Interviewer: What is the target?

Designer: It is the toxin component of a toxin-antitoxin system from Actinomycetes, possibly just one domain of it. The site is a helical surface with strand and loop residues beside it.

Interviewer: Here is the target sequence: MIVDMPEEFFDYLDRLEAKVTAGDVHSIKVLAHVVAALADLAALEVPPTEDTPGLKRVRQSRRYQVWRTAHPYDPGVAVRVICWFPPNSDTVVVTLLAADKARMGDVFYSSVGPRADAAIDRWISETEGGTSDD

And the starting design, a 93-residue minibinder: DEVEEEEEEIMEEIEELMEEIEELEDSEESELVRQLLEKVRELFREYRRRRRSGSSSMSPRSIRFMLKLFRLMLMIIRILIKAIIIKQKKRKQ

The two are predicted to dock like this:
């Protein structure tokens, strides 16, 4: 599938890349896990219709049903990608990315629904509007 | 076309890294990196096939993101190769 995201996540990736270039070991591990999760989304042929070991529905979804990538086992590094599959599309949209969810488990998920909905609304505005006046 | 030029640069980097891996001593680490790079090459070929065929609806932004994703994958692979080279040089001293 094609992977896309709201503009704000390009800035996050640029900042993470800068830390990796500077030799920060934690950032290297985070980037490797982020890239692996995004590569798994890119390798999908079709949107999921049910939970799989690598991709599960988020119970806290509200307006849009969002999905989460598997949490890789790596001490001190927890990467979770929250994504949405627009209807009738070969695109998967990254809505949220958590790089340290081990300490924010319950708190992170209590806000996932509204935060994902807001990110999806921003992405829709950025891709469907074609104008900047809104 | 800037997209075509960037894609050719990514292919050239993949080929360069393949050659660098072939120069490493055989090890569990060098074999793992070889398999990872082969996977990246397969994903990149599939991406180009989709983009060129026109059967996928790719926006300019999604193209830019996919190219950034491939460059980040290759950056990680280059870091791993550099670490392997350093480790193998220490054993020869």

How do they meet?

Designer: Mostly through the binder's third helix, which lies against target residues including V3, F10, E17, L31 and V35. Its second helix reaches target A43, and the connecting loop meets target I2 and D90. All structures and binding changes here are computed, not measured.

Interviewer: Each step edits the binder and is compared with the running best. What does L69->Y do?

Designer: It gives a predicted loss. L69, in the third helix, rests against target V35 and L38. Tyrosine keeps both and adds contact with A39, including a hydrogen bond to its backbone. Those additions don't explain the loss, though a large, polar-tipped ring may fit this nonpolar patch less comfortably.

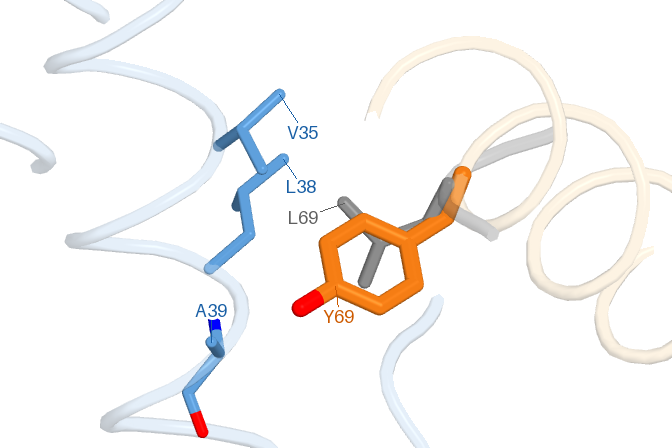
L69->Y beside target V35, L38 and A39, with the old side chain gray, the new one orange and target residues blue. Throughout, dashed lines are the polar contacts of just the one model drawn; the description keeps to bonds found in a majority of the models.

Interviewer: And L69->P?

Designer: Predicted affinity decreases sharply. Leucine has its place against target V35 and L38, but the proline variant cannot be positioned reliably. Proline lacks the backbone NH that a helix needs for hydrogen bonding, so it probably disrupts the main binding helix.

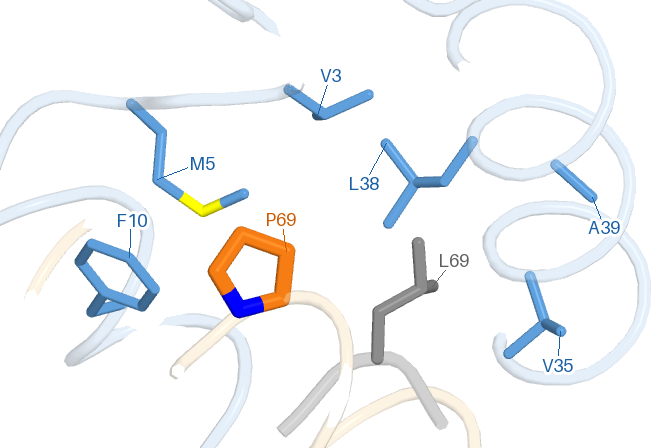
L69->P with target F10, V35, L38 and A39.

Interviewer: What about L43->I, in the second helix?

Designer: That comes out ahead in the prediction and becomes the running best. Leucine touches target A43, while isoleucine reaches A39 as well. Binder K39 also gains a salt bridge to target D40, and binder R50 meets target I2. Branching nearer the backbone may suit the shallow alanine surface and help seat this helix.

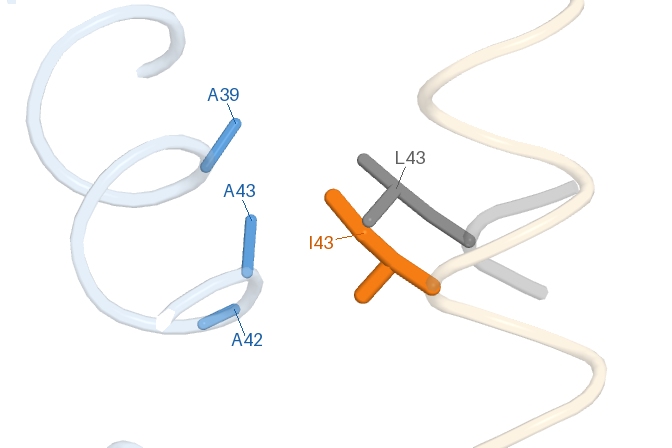
L43->I with target A39, A42 and A43.

Interviewer: How does M73->H fare?

Designer: Predicted affinity is essentially unchanged, so M73 stays. Histidine touches the same target residues from the third helix as methionine, V35 and A39. The position seems to tolerate a more polar side chain that covers the same surface.

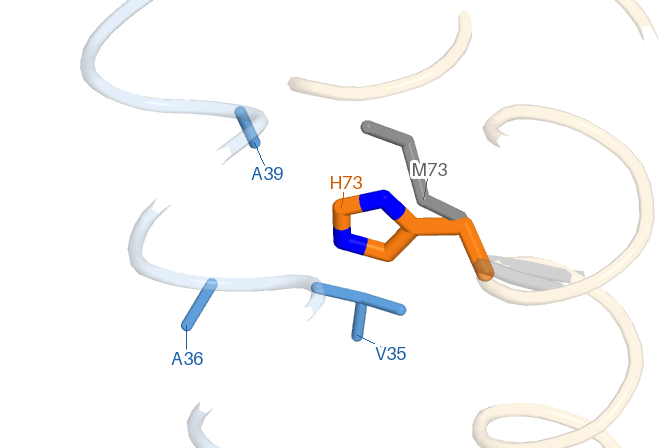
M73->H with target V35, A36 and A39.

Interviewer: What happens with I79->T?

Designer: It is expected to reduce affinity. I79, farther along the third helix, only grazes target V20 and I28, and threonine retains just the faint I28 contact. Even a light hydrophobic cover may be useful here, and a smaller side chain with a hydroxyl provides less of it.

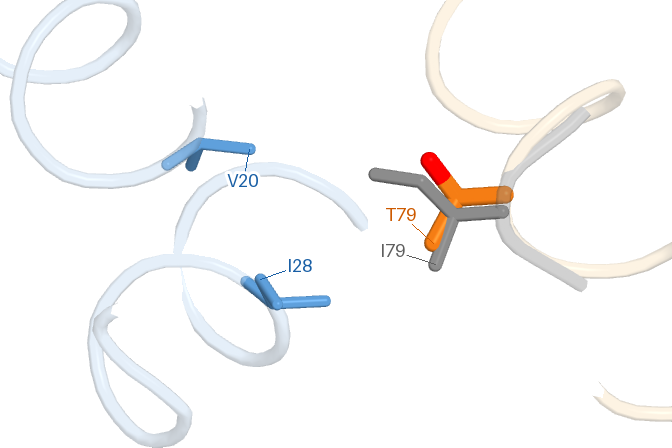
I79->T with target V20 and I28.

Interviewer: And R50->V, in the second helix?

Designer: The design comes out behind in the prediction. Arginine lies against target I2 and forms a salt bridge with D90. Valine is short and uncharged, so the bridge disappears and it hardly reaches I2. Both length and positive charge plausibly matter here.

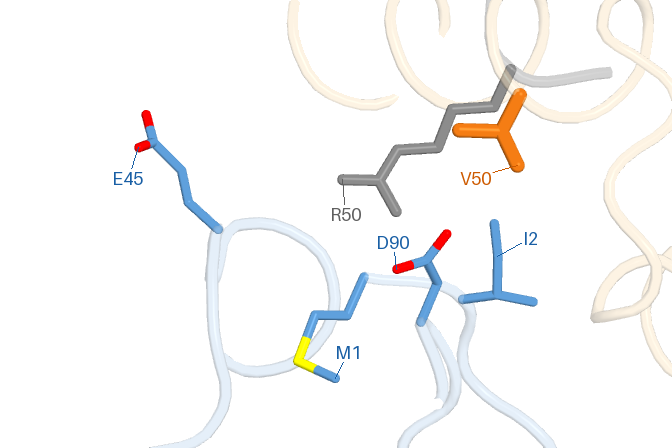
R50->V with target I2 and D90.

Interviewer: What does L72->F bring?

Designer: A large predicted loss. From the third helix, leucine fits among target L13, E17 and L31. Phenylalanine keeps the first two but loses L31, and binder M75 slips off target V20. I infer that the rigid ring is the wrong shape for this space and displaces its neighbors.

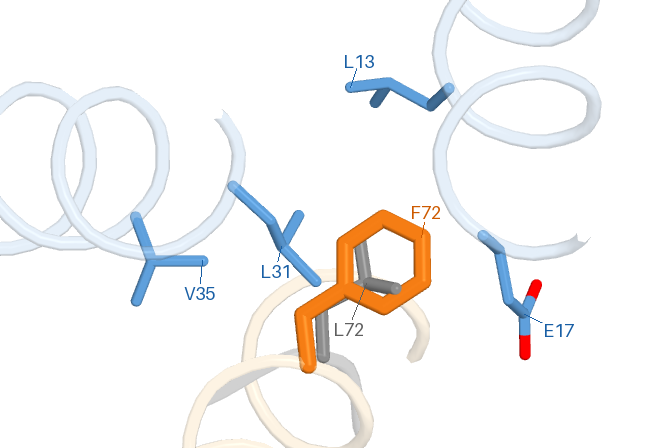
L72->F with target L13, E17, L31 and V35.

Interviewer: This step combines I43->Y, S62->M and I76->Y. What is the result?

Designer: It falls far behind in the prediction. Y43 keeps target A43 but loses A39. In the third helix, M62 still touches target D4, and Y76 still touches L31 and A32. Binder R61 loses contact with target P6 and its hydrogen bond to the M5 backbone. Three larger side chains may crowd the interface, but none can be blamed individually.

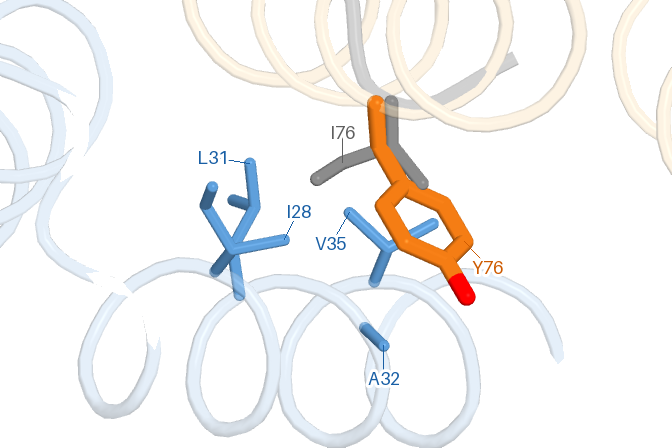
I76->Y with target I28, L31, A32 and V35.

Interviewer: What about I43->M alone?

Designer: Predicted affinity decreases, and I43 stays. Methionine keeps target A39 but trades A43 for A42, while binder R50 loses both target I2 and its salt bridge to D90. The longer, flexible chain may seat the second helix differently. Since leucine also trails isoleucine, shape appears to matter beyond hydrophobicity.

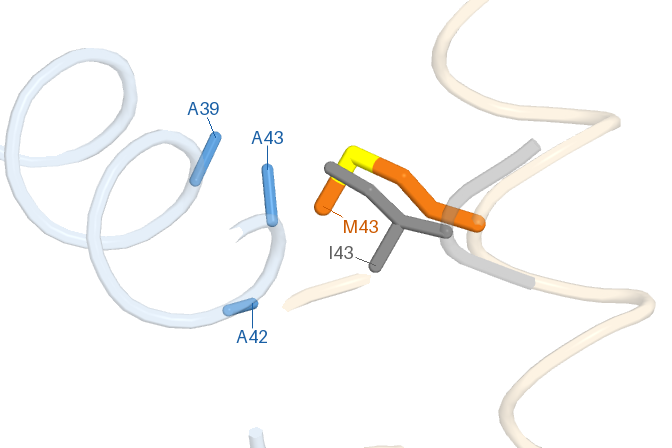
I43->M with target A39, A42 and A43.

Interviewer: And I79->G?

Designer: That is a predicted loss. Isoleucine's light contacts with target V20 and I28 give way to no lasting contact, and binder M75 loses V20 too. Glycine can also destabilize a helix. Together with the threonine result, this suggests that position 79 benefits from nonpolar bulk.

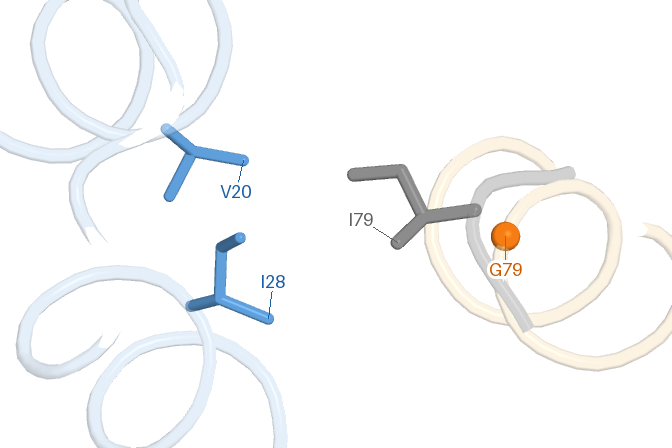
I79->G with target V20 and I28.

Interviewer: What does S59->T do in the loop?

Designer: It is expected to enhance affinity, and it joins I43 in the running best. Serine and threonine both just brush target D4. Elsewhere, binder L69 picks up target V35, while R61 loses P6 and the hydrogen bond to the M5 backbone. The contacts offer no clear explanation, although the added methyl group might steady the loop.

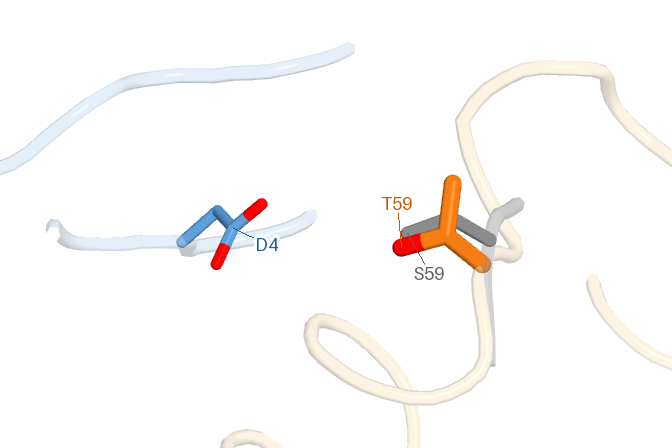
S59->T with target D4.

Interviewer: How about F65->L, in the third helix?

Designer: The prediction is about level, so F65 remains. Phenylalanine touches target V3, M5, F10 and L13. Leucine keeps M5 and F10, loses the others and adds D4. Meanwhile binder R61 gains interactions, including a salt bridge to target E7, which may offset the reduced hydrophobic coverage.

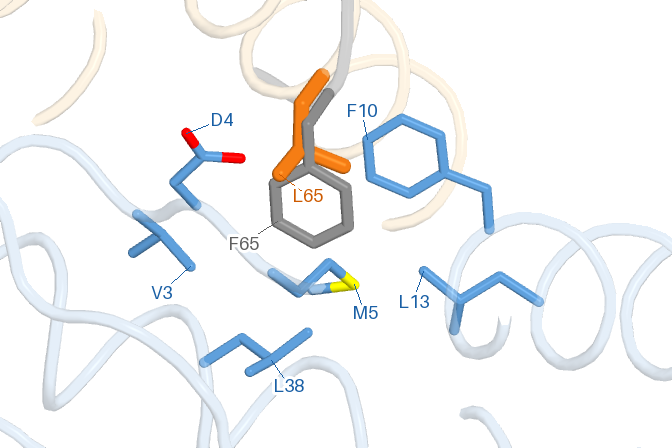
F65->L with target V3, D4, M5, F10 and L13.

Interviewer: And S62->T?

Designer: There is no appreciable predicted change, and the edit is not kept. Serine touches target D4, and threonine extends to I2 as well. Binder R61 gains polar interactions with target M5 and E7, but L69 loses V35. Either small hydroxyl side chain seems acceptable.

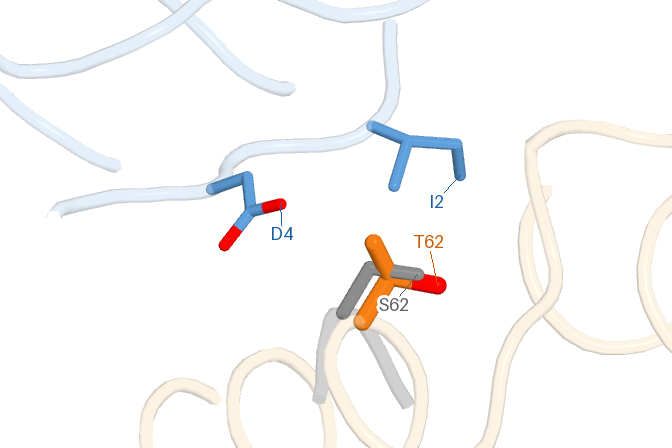
S62->T with target I2 and D4.

Interviewer: What comes of R50->K, M58->I and R61->S together?

Designer: A predicted gain, and all three enter the running best. K50 preserves arginine's contact with target I2 and salt bridge to D90, and also nestles against D90. In the loop, I58 meets target I2 as methionine does, and binder S57 gains contact with D90.

The biggest change is in the third helix. R61 has salt bridges to target D4 and E126, contact with F10 and a hydrogen bond to T127, whereas S61 simply hydrogen-bonds to D4. Exposed salt bridges often contribute little, and shorter side chains may let this region settle closer. The step cannot show which edit deserves the credit.

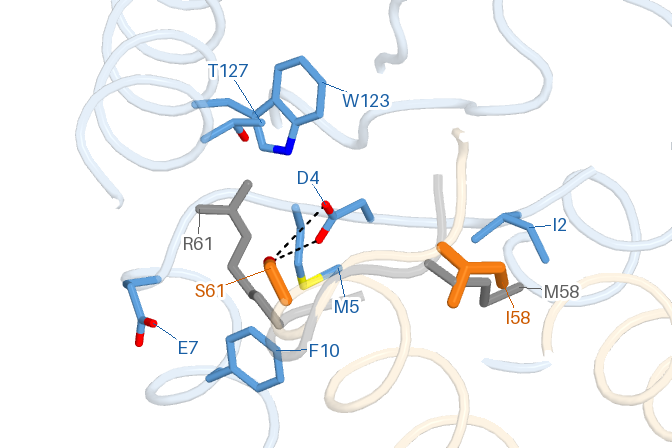
R61->S and M58->I with target I2, D4, F10 and T127.

Interviewer: What about M75->E, in the third helix?

Designer: Affinity is predicted to drop. Methionine lies along target E17 and V20. Glutamate loses V20 and puts a negative charge close to E17, so repulsion and lost nonpolar contact are the likely causes.

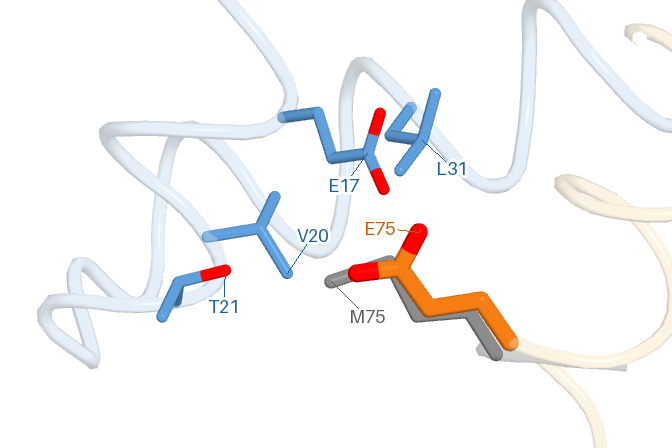
M75->E with target E17, V20, T21 and L31.

Interviewer: How do S57->K, S62->G and F65->M fare together?

Designer: They roughly tie with the running best in the prediction and are not adopted. K57 gives up serine's contacts with target I2 and D90, and binder K50 loses its close fit against both. G62 replaces serine's contact with target D4 with a backbone hydrogen bond, and binder T59 also bonds to D4. M65 keeps most of phenylalanine's partners, trading target L38 for D4. The gains and losses may cancel.

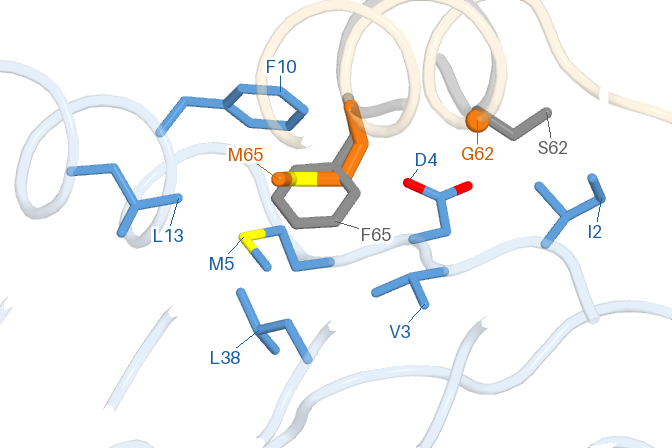
F65->M and S62->G with target V3, D4, M5, F10, L13 and L38.

Interviewer: And S57->K and F65->M with L69->F?

Designer: That combination comes out behind in the prediction. K57 leaves target I2 and D90 and only skims T91, while M65 again trades L38 for D4. F69 keeps leucine's contact with target L38 and adds A39, but binder I43 loses target A43. A ring at 69 may fit poorly, as the tyrosine result suggests. However, this step also lacks the previous one's G62, so F69's effect is not isolated.

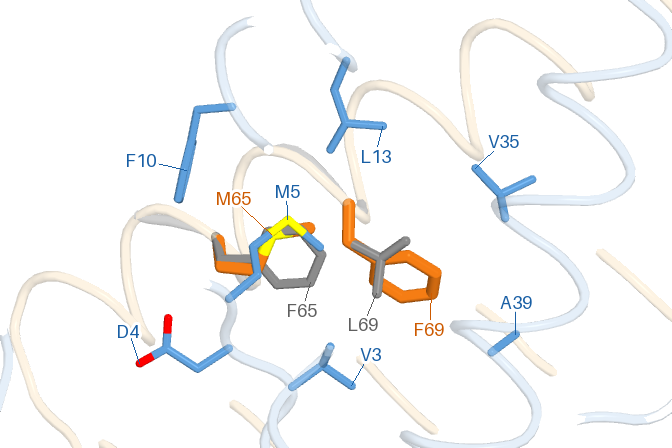
F65->M and L69->F with target V3, M5, F10, L13, V35 and A39.

Interviewer: Which design is best overall?

Designer: The one carrying L43->I, R50->K, M58->I, S59->T and R61->S. It comes out far ahead of the start in the prediction, with a confidently modelled interface.

Its sequence is: DEVEEEEEEIMEEIEELMEEIEELEDSEESELVRQLLEKVREIFREYRRKRRSGSSSITPSSIRFMLKLFRLMLMIIRILIKAIIIKQKKRKQ

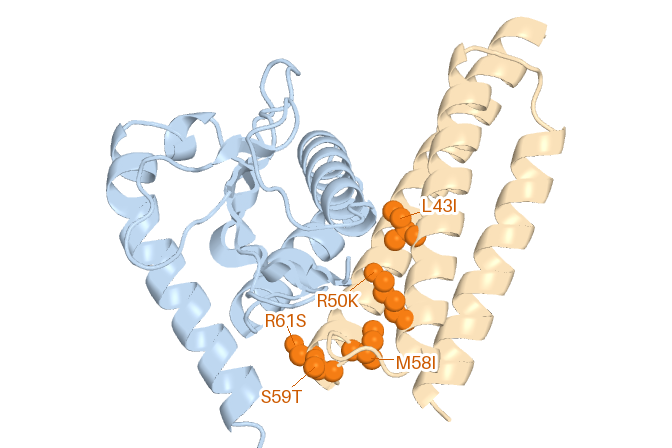
The final complex, with the target pale blue, the binder pale orange and side chains that differ from the start as orange spheres.

Interviewer: So what does this target want from a binder?

Designer: The predictions favor an intact helix with a well-fitted nonpolar face. Binder F65 covers the patch around target F10, L69 meets L38, L72 sits between L13 and L31, and I76 covers L31 and A32. Leucine is preferred at 69 and 72, while 65 tolerates leucine and 73 tolerates histidine. Toward the edge, they favor nonpolar M75 and I79, near target V20 and I28.

On the second helix, they favor isoleucine at 43 against the target's alanines and a long, positive side chain at 50 beside target D90. Threonine is preferred to serine at 59, and small polar residues at 61 and 62 are compatible with target D4. Binder K39, R64 and K68 pair with the target's acidic residues in the model, though no step tests them.

The predictions argue against proline in the binding helix, aromatic rings at 69 or 72, shrinking 79, and negative charge beside target E17. They also show that extra contacts alone do not ensure higher predicted affinity.